# Substitutions in an antibody against a Turicibacter ferredoxin domain protein

The target is a (2Fe-2S) ferredoxin domain-containing protein from Turicibacter, possibly just one domain of it. The site under the starting antibody Fv comprises a helix and neighboring loops.

Target sequence: MKTLEELEQIRKRTLDDLHLRRLDQAPVKVVVGMGTCGIASGAREVLKAFVHEVNQQGLMNVMITQSGEFEVCGNEPVVEIFDHLGKTTYLQMNEEKAKHVVLEHLMNGKVVSEFTEDSTSI

Starting design: VH: QVQLQQPGAELVMPGASVKLSCKASGYTFTNLFMHWVKQRPGEGLEWIGEISPYFGSTNDNQKFKGKATLTVDKSSSTAYMQLSSLTSEDSAVYYCARNLPNGNTGRILGYWGQGTSVTVSS VL: DIQMTQSPSSLSASLGGKVTITCKASQDINRLLAWYQHKPGKGPRLLIHYASRLEPGIPSRFSGSGSGRDYSFSISNLEPVDIATYYCLQSYKRLTFGAGTKLELK

Computed backbone of the complex, before any changes:
């Protein structure tokens, strides 16, 4: 676990970079599915992992929420991300994959296609 | 602050390989993608590929598959690109460039090295 | 891959004048387009991202606009320091530079 001082230094460096580029940026929305199948498959842990990693990286303008409106079982935990790329749906999420998504998608702008429903190549 | 240090020049023999370095400082190296860009004399910029230093995964311009291999050394905060089977077509300036932490607006190459001039002698 | 068609390939303009450079993408890139200035012997410099957002420290005489497939970049009140080659870059799918526009003084 990082010390409070280490966390503040990480937060400061990230805020400096983000602050320079935030003024016109719409918020990113992360929605973790909290239906019965999702909770049974670990959705609460996925939600916690997103909150933790977003805070660890000092990301601002990321709204993490939950929804019970996802109805189809079999692919949970499901996470939907809404941003300038549109909607991205991630399936069978876990704590490790949440970190992957935060670092690659939210930090670096690259969708982690391996975790989406099979994005049929055209 | 953020700095990407590249050697100024490399003189290499045809058919050999060269490993170009890009030493990063002033930020948390593992959290942001590193990109490589080629420019032949009198020609435009050409994107070679990107690497996630945290995960080691790459995303490459298909034109450079088999020619360029991207790696990182986390302990020295250094990104590498190896160019193999060098020909005169590989004589160019090669830049490294870092993503900005602003995935909501795409992959943005905000910090650049000064470039390494590679000359493949006859 | 997404093709970027940048026009013109070169420009001559007078000090104090205005120039406009365009980039057309082969498909909709949702404003994920940046503009770079490149001078010999230096690394490229980011000017504009997300089609129209001026980077901190870049003079307001630089501007960008566009959406969908069609994007424009302009420099007004040209100064000698603006002599450079300019590139657009899309980052919607992988990354693709336009061919570049070399700006010269008359």
């Amino acid at each position: 676990m990082k010390t409070l001082e280490e966390l503040e230094q990480i937060r400061k460096r990230t805020l400096d970079d983000l602050h320079l580029r935030r003024l016109d940026q719409a918020p990113v929305k992360v929605v973790v599915g909290m239906g019965t199948c999702g909770i049974a498959s670990g959705a609460r842990e996925v939600l916690k992992a997103f909150v933790h990693e977003v805070n660890q990286q000092g990301l601002m303008n990321v709204m993490i929420t939950q929804s019970g409106e996802f109805e189809v079982c079999g692919n949970e935990p499901v996470v939907e991300i809404f941003d300038h790329l549109g909607k991205t749906t991630y399936l069978q999420m876990n704590e490790e994959k949440a970190k992957h998504v935060v670092l690659e998608h939210l930090m670096n702008g690259k969708v982690v296609s391996e975790f989406t429903e099979d994005s049929t190549s055209i | 602050q953020v700095q990407l240090q590249q050697p100024g020049a490399e003189l290499v023999m045809p058919g050999a390989s060269v490993k170009l370095s890009c030493k990063a400082s002033g930020y948390t190296f593992t959290n942001l993608f590193m990109h490589w860009v080629k420019q032949r004399p009198g020609e435009g910029l050409e994107w070679i590929g990107e690497i996630s230093p945290y995960f080691g995964s790459t995303n490459d311009n298909q034109k450079f598959k088999g020619k360029a291999t991207l790696t990182v050394d986390k302990s020295s905060s250094t990104a590498y690109m190896q160019l193999s089977s060098l020909t005169s077509e590989d004589s160019a300036v090669y830049y490294c460039a870092r993503n900005l932490p602003n995935g909501n607006t795409g992959r943005i190459l905000g910090y650049w090295g000064q470039g390494t001039s590679v000359t493949v002698s006859s | 891959d997404i093709q970027m068609t940048q026009s013109p390939s070169s420009l001559s303009a007078s000090l104090g004048g205005k120039v406009t450079i365009t980039c057309k993408a082969s498909q909709d890139i949702n404003r994920l387009l940046a503009w770079y200035q490149h001078k010999p012997g230096k690394g490229p410099r980011l000017l504009i991202h997300y089609a129209s957002r001026l980077e901190p420290g870049i003079p307001s005489r630089f501007s960008g606009s566009g959406s969908g497939r069609d994007y424009s970049f302009s420099i007004s009140n040209l100064e000698p320091v603006d002599i450079a080659t300019y590139y657009c870059l899309q980052s919607y799918k992988r990354l693709t530079f336009g061919a570049g526009t070399k700006l010269e003084l008359k």

The structures here are computed rather than measured, so read every effect on binding as a prediction. H: and L: mark the antibody's heavy and light chains, and target residues have no prefix. Numbering is sequential along each chain.

Initially, the heavy chain covers the stretch from K99 to K110, while the light chain reaches D24, H84 and L85.

## H:N59W/H:G106S

In CDR-H2, H:N59 only brushes K110, and in CDR-H3, H:G106 has no steady partner. With both enlarged, the modelled interaction gets weaker, so the starting design stays.

The tryptophan lies against K110 and the serine grazes G109, but the antibody moves and loses hydrogen bonds to Q25 and D24. The added bulk may cost more elsewhere than it gains locally.

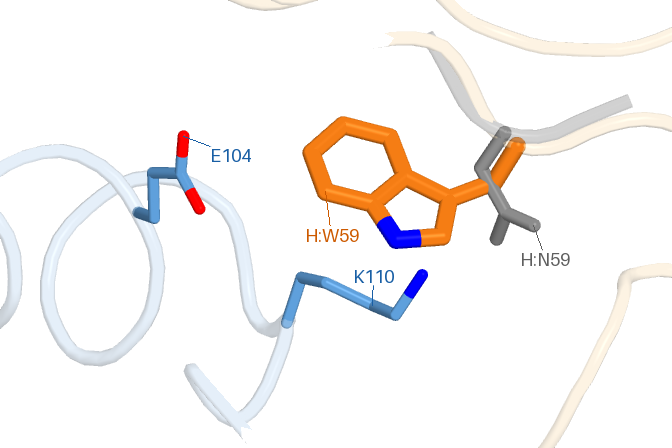
H:N59W beside E104 and K110, with the old side chain gray, the new one orange and target residues blue. The close-ups each come from a single predicted structure, whose polar contacts are dashed; the description keeps to bonds found in a majority of the models.

## H:F33I/H:R107Q

H:F33 in CDR-H1 rests against E104, N108 and K110, while H:R107 in CDR-H3 meets G109. The predicted effect is positive, and this becomes the best design so far.

Isoleucine keeps the N108 and K110 contacts, and glutamine also settles against K110. As the antibody repositions, H:E50 gains a salt bridge to that lysine and L:L32 meets L85. Removing a positive charge near K110 plausibly helps, though neither substitution is tested alone.

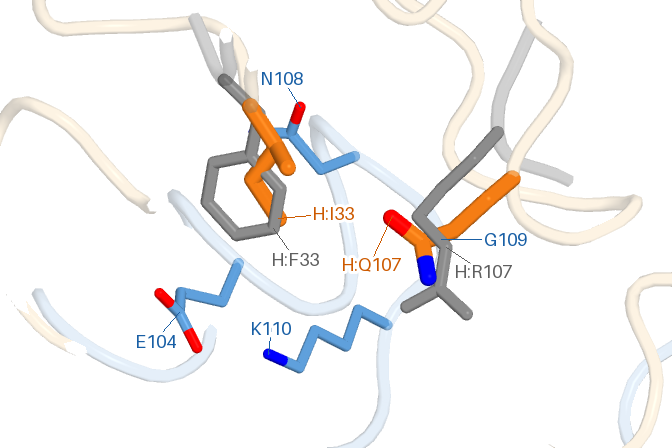
H:F33I/H:R107Q with E104, N108, G109 and K110.

## H:Y54Q/H:F55Y/H:G106A

In CDR-H2, H:Y54 hydrogen-bonds to K99 and touches L103, while H:F55 spans H100, L103 and E104. H:G106 now skims L85, N108 and G109. By the model, this variant is less likely to bind, and it is set aside.

Glutamine retains only L103, tyrosine reproduces the phenylalanine's contacts, and alanine adds none. H:N104 loses its backbone pairing with H84, perhaps because the new methyl group disturbs CDR-H3.

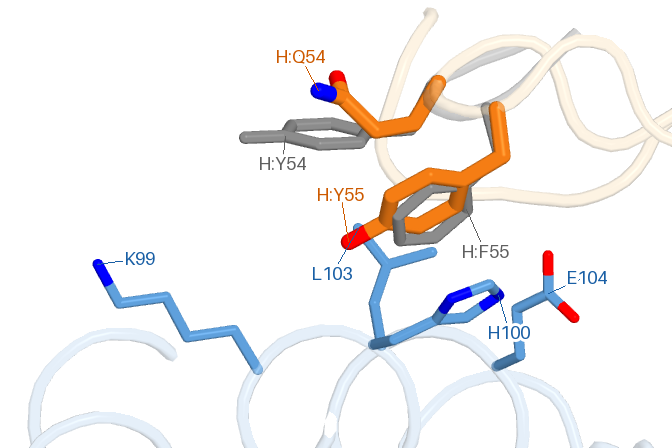
H:Y54Q/H:F55Y with K99, H100, L103 and E104.

## H:I33Q/H:Y54I

H:I33 sits against N108 and K110, and H:Y54 against K99 and L103. The modelled interaction becomes much weaker, and neither substitution is kept.

Glutamine gains a hydrogen bond to E104 but leaves K110, and the new isoleucine reaches only L103. A polar amide may be a poor exchange for nonpolar packing beside K110, though the contacts do not fully explain so large a drop.

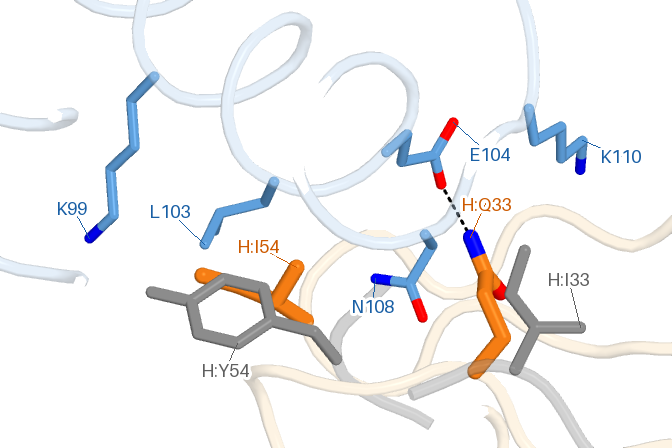
H:I33Q/H:Y54I with K99, L103, E104, N108 and K110.

## H:N31D/L:N30Q/L:Y50F

H:N31 in CDR-H1 hydrogen-bonds to Q57, and L:N30 in CDR-L1 to the H84 backbone. L:Y50 in CDR-L2 leans on H84. These conservative substitutions have a negative predicted effect and are dropped.

Phenylalanine preserves the H84 contact, but both hydrogen bonds disappear. Their loss is a likely cause, since such bonds depend on exact reach and on matching donor to acceptor.

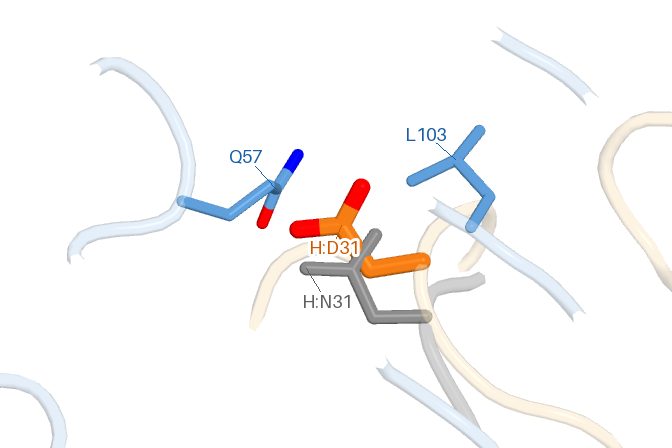
H:N31D near Q57 and L103.

## H:Y27H/H:G106Q/L:Y50M

H:Y27 in CDR-H1 has no stable target contact, H:G106 lies close to L85, N108 and G109, and L:Y50 touches H84. The model makes this variant far less likely to bind, and it is discarded.

No reliable bound arrangement emerges, so new contacts cannot be read. Crowding where glutamine replaces glycine is one possibility.

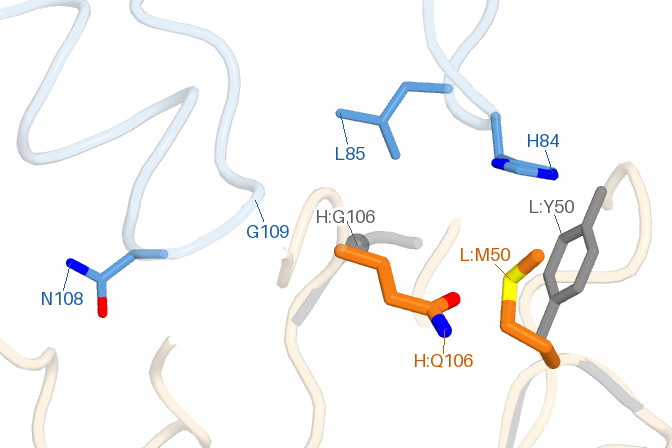
H:G106Q/L:Y50M laid onto the earlier design's pose, with H84, L85, N108 and G109.

## H:N31H/H:G103Y/L:E55N

H:N31 bonds to Q57, H:G103 in CDR-H3 pairs backbone to backbone with L106, and L:E55 in CDR-L2 forms a salt bridge with R21. The modelled interaction weakens, leaving the best design so far unchanged.

Histidine keeps the Q57 bond, but the L106 pairing and the salt bridge vanish, and tyrosine merely grazes V28 and M60. Glycine probably permits a close backbone approach that a large ring prevents.

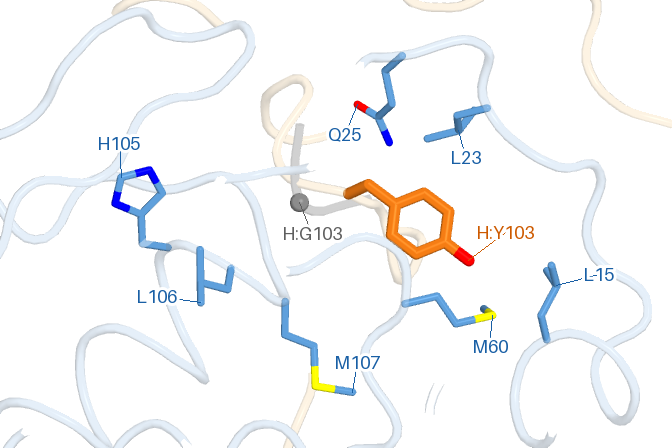
H:G103Y with nearby residues including M60, H105, L106 and M107.

## H:F55L/L:L32V

H:F55 covers H100, L103 and E104, and L:L32 in CDR-L1 contacts L85. Shrinking both has a negative predicted effect, so the originals stay.

Leucine no longer reaches L103, and valine scarcely reaches L85. Both remain hydrophobic, which suggests that size matters as well as chemistry here.

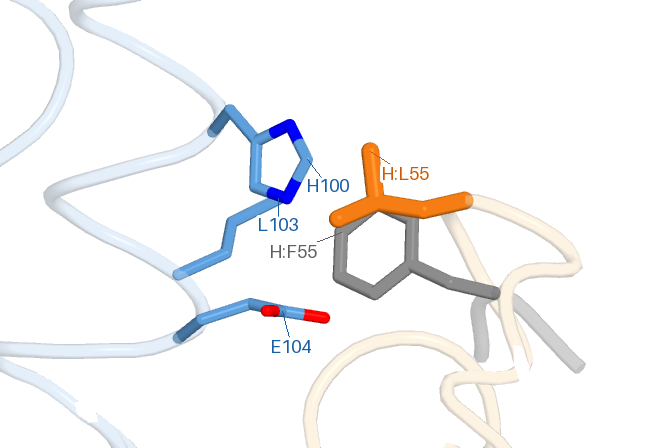
H:F55L beside H100, L103 and E104.

## H:I108V/L:R53Y

H:I108 in CDR-H3 makes no lasting target contact, and L:R53 in CDR-L2 only skims D24 and H84. The modelled interaction gets stronger, and both substitutions are carried forward.

Tyrosine hydrogen-bonds to H84, while valine still has no partner. Replacing a loosely engaged charge with a defined bond may help, although valine could contribute indirectly as the antibody resettles.

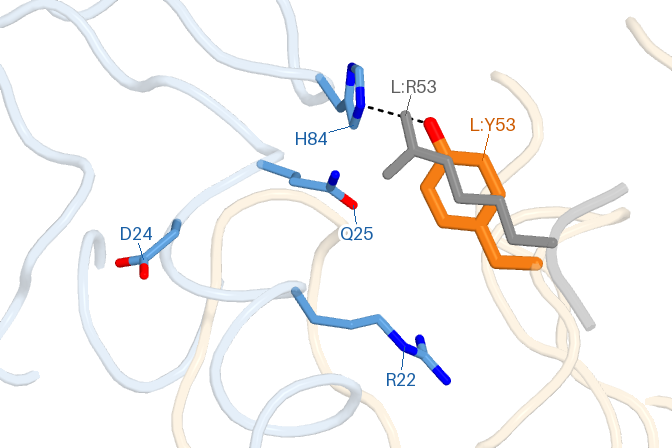
L:R53Y with R22, D24, Q25 and H84.

## H:Y54H/H:T105G/L:Y53E

H:Y54 engages K99 and L103, H:T105 in CDR-H3 rests on H84, and L:Y53 bonds to that same histidine. This variant is more likely to bind, by the model, and becomes the best design so far.

H:H54 keeps L103 but gives up K99, so the K99 bond appears dispensable. Glycine eases away from H84, glutamate hydrogen-bonds to Q25, and H:N104 trades bonds with the A26 and H84 backbones for one to R22. A more flexible loop and an acid near R22 may suit this surface, but their contributions cannot be separated.

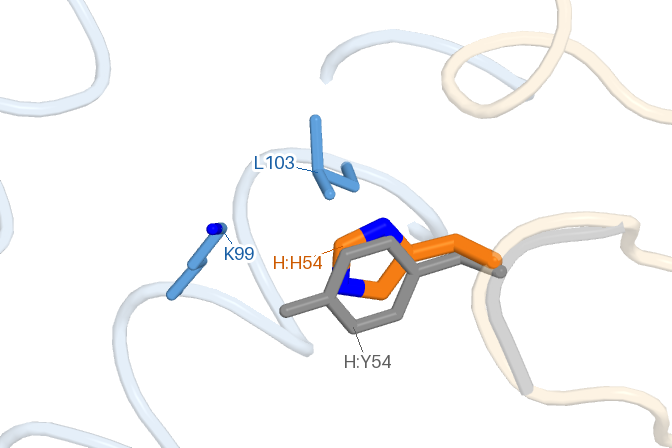
H:Y54H with K99 and L103, the old binder laid onto the new pose.

## H:L100I/H:N104G

Within CDR-H3, H:L100 lies against H19, while H:N104 touches V28 and H84 and hydrogen-bonds to R22 and the H84 backbone. The predicted effect is strongly negative, and the variant is rejected.

Isoleucine leaves H19 and just brushes M107, while glycine makes only a backbone pairing with H84. The salt bridge from H:R98 to D16 also breaks, and H:P101 loses D16 and H19, suggesting that the whole loop sits differently.

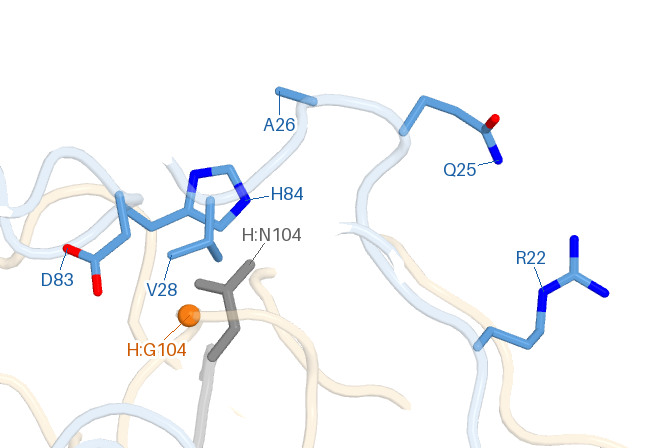
H:N104G with R22, Q25, A26, V28, D83 and H84.

## H:L100I/H:N104L

H:L100, beside H19, again becomes isoleucine, while leucine replaces H:N104 among R22, V28 and H84. The modelled interaction is much weaker than for the best design so far, which stays.

Isoleucine holds H19 this time, and leucine contacts Q25 and H84, yet the same H:R98 and H:P101 contacts go. Leucine is near asparagine in size but cannot make its side-chain hydrogen bond, so the amide may be what matters. The shared H:L100I could also be responsible.

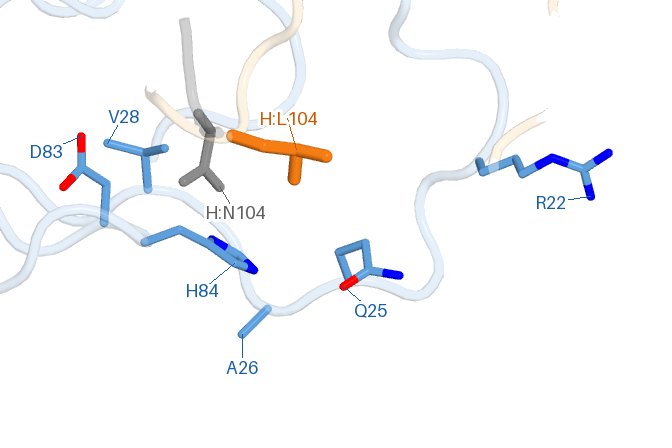
H:N104L among R22, Q25, A26, V28, D83 and H84.

## H:F55L/H:N104M

H:F55 lies across H100, L103 and E104, and H:N104 links R22, V28 and H84. With both replaced, binding is far less likely in the model, and neither change is retained.

Leucine loses L103, and methionine engages only H84. The H:R98 and H:P101 contacts with D16 and H19 disappear even with H:L100 intact, supporting the idea that H:N104 positions the loop.

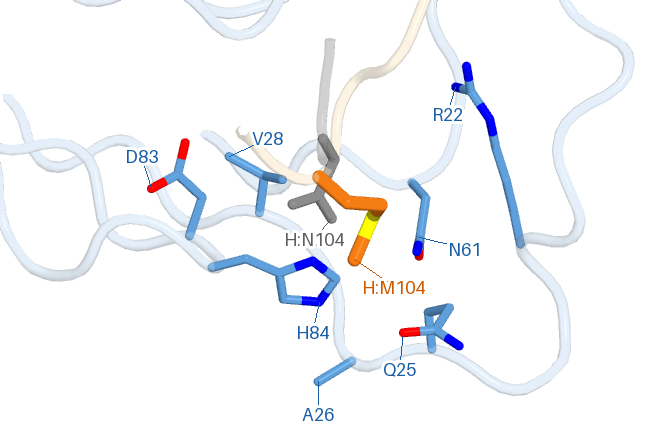
H:N104M with surrounding residues including R22, V28, N61 and H84.

## H:F55Q/L:E55H

The H:F55 ring contacts H100, L103 and E104, while L:E55 now hydrogen-bonds to H19. The pair has a large negative predicted effect and is left behind.

Glutamine bonds to H100 but abandons L103 and E104, and histidine only grazes L20. CDR-H3 also loses contacts with D16 and H19. The new hydrogen bond apparently cannot offset losses on both sides of the site.

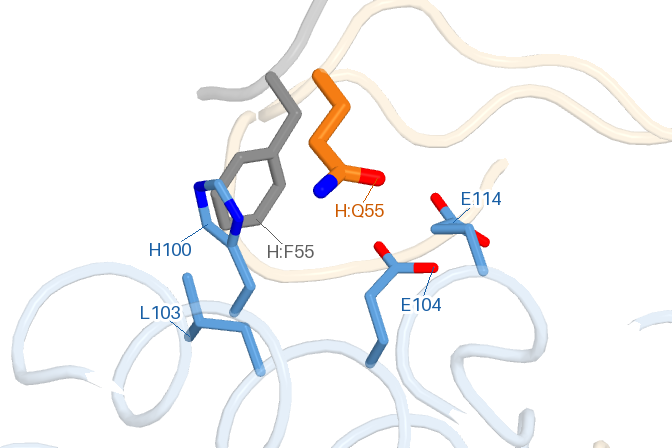
H:F55Q with H100, L103, E104 and E114.

## H:L32F/L:Y50I

H:L32 in CDR-H1 lightly touches M107 and N108, and L:Y50 rests on H84. The modelled interaction weakens sharply, so the best design so far stands.

Phenylalanine makes fuller contact with M107, but isoleucine nearly loses H84. CDR-H3 gains contacts around H105 to N108 while shedding others at D16, H19 and L20. Either the added ring or the missing one could displace the loop.

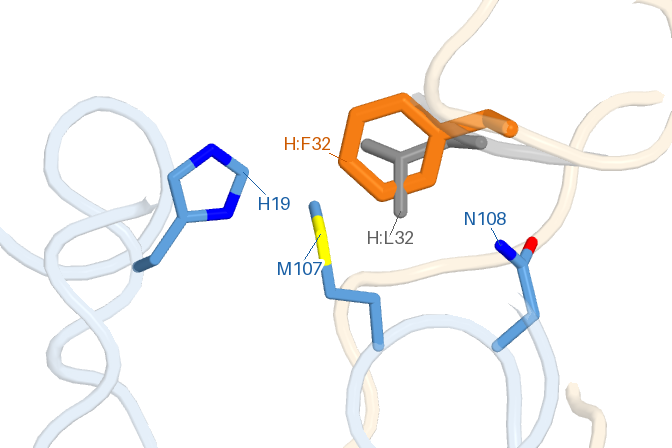
H:L32F near H19, M107 and N108.

## H:N99S/H:G106L

In CDR-H3, H:N99 hydrogen-bonds to both the side chain and backbone of N108, and H:G106 skirts L85, N108 and G109. The predicted effect is strongly negative, and the variant is not kept.

The model cannot place this antibody with confidence. Serine may be too short for N108, and leucine too bulky for its space. Every variant that enlarges H:G106 fares worse, though always alongside other substitutions.

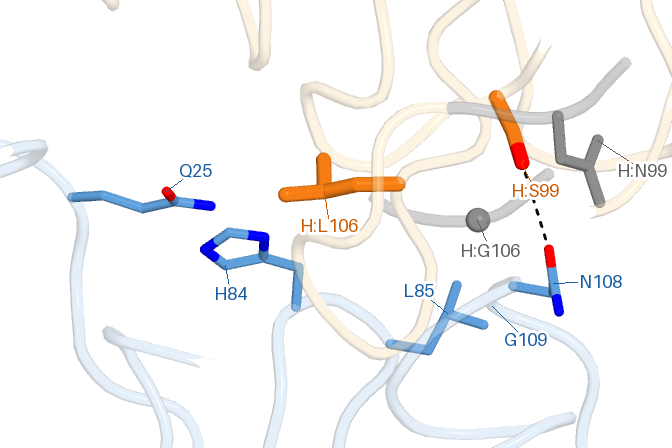
H:N99S/H:G106L with Q25, H84, L85, N108 and G109.

## The resulting design

The overall best design carries H:F33I/H:Y54H/H:T105G/H:R107Q/H:I108V/L:R53E. Its interface is confidently predicted, and by the model it is far more likely to bind than the start.

Final design: VH: QVQLQQPGAELVMPGASVKLSCKASGYTFTNLIMHWVKQRPGEGLEWIGEISPHFGSTNDNQKFKGKATLTVDKSSSTAYMQLSSLTSEDSAVYYCARNLPNGNGGQVLGYWGQGTSVTVSS VL: DIQMTQSPSSLSASLGGKVTITCKASQDINRLLAWYQHKPGKGPRLLIHYASELEPGIPSRFSGSGSGRDYSFSISNLEPVDIATYYCLQSYKRLTFGAGTKLELK

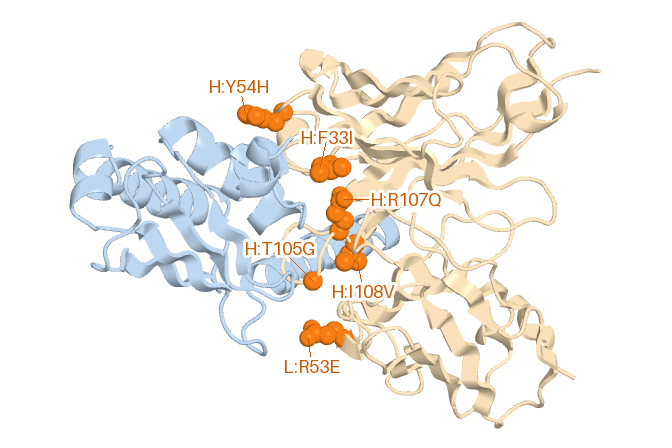
The whole final complex, with the target pale blue, the binder pale orange and side chains that differ from the start as orange spheres.

## What this target wants

Because substitutions come in groups, preferences at single positions are inferences. Around N108 and K110, the predictions favor nonpolar H:I33, hydrogen-bonding H:N99, neutral H:Q107 and acidic H:E50. Along H100 to E104, they favor phenylalanine at H:55 beside a ring such as histidine at H:54. Around H84 and L85, they favor the short amide of L:N30, aromatic L:Y50 and the full reach of L:L32. Polar H:N31, L:E53 and L:E55 supply hydrogen bonds to Q57, Q25 and H19, respectively.

CDR-H3 carries much of the modelled interface, with basic H:R98 paired to D16, nonpolar H:L100 and H:P101 against H19, H:N102 bridging H19 and M107, and the H:N104 amide bonded to the H84 backbone. The predictions favor preserving that arrangement, and they argue against enlarging H:G103 or H:G106, removing the H:N104 amide, or trading close nonpolar packing for an isolated hydrogen bond.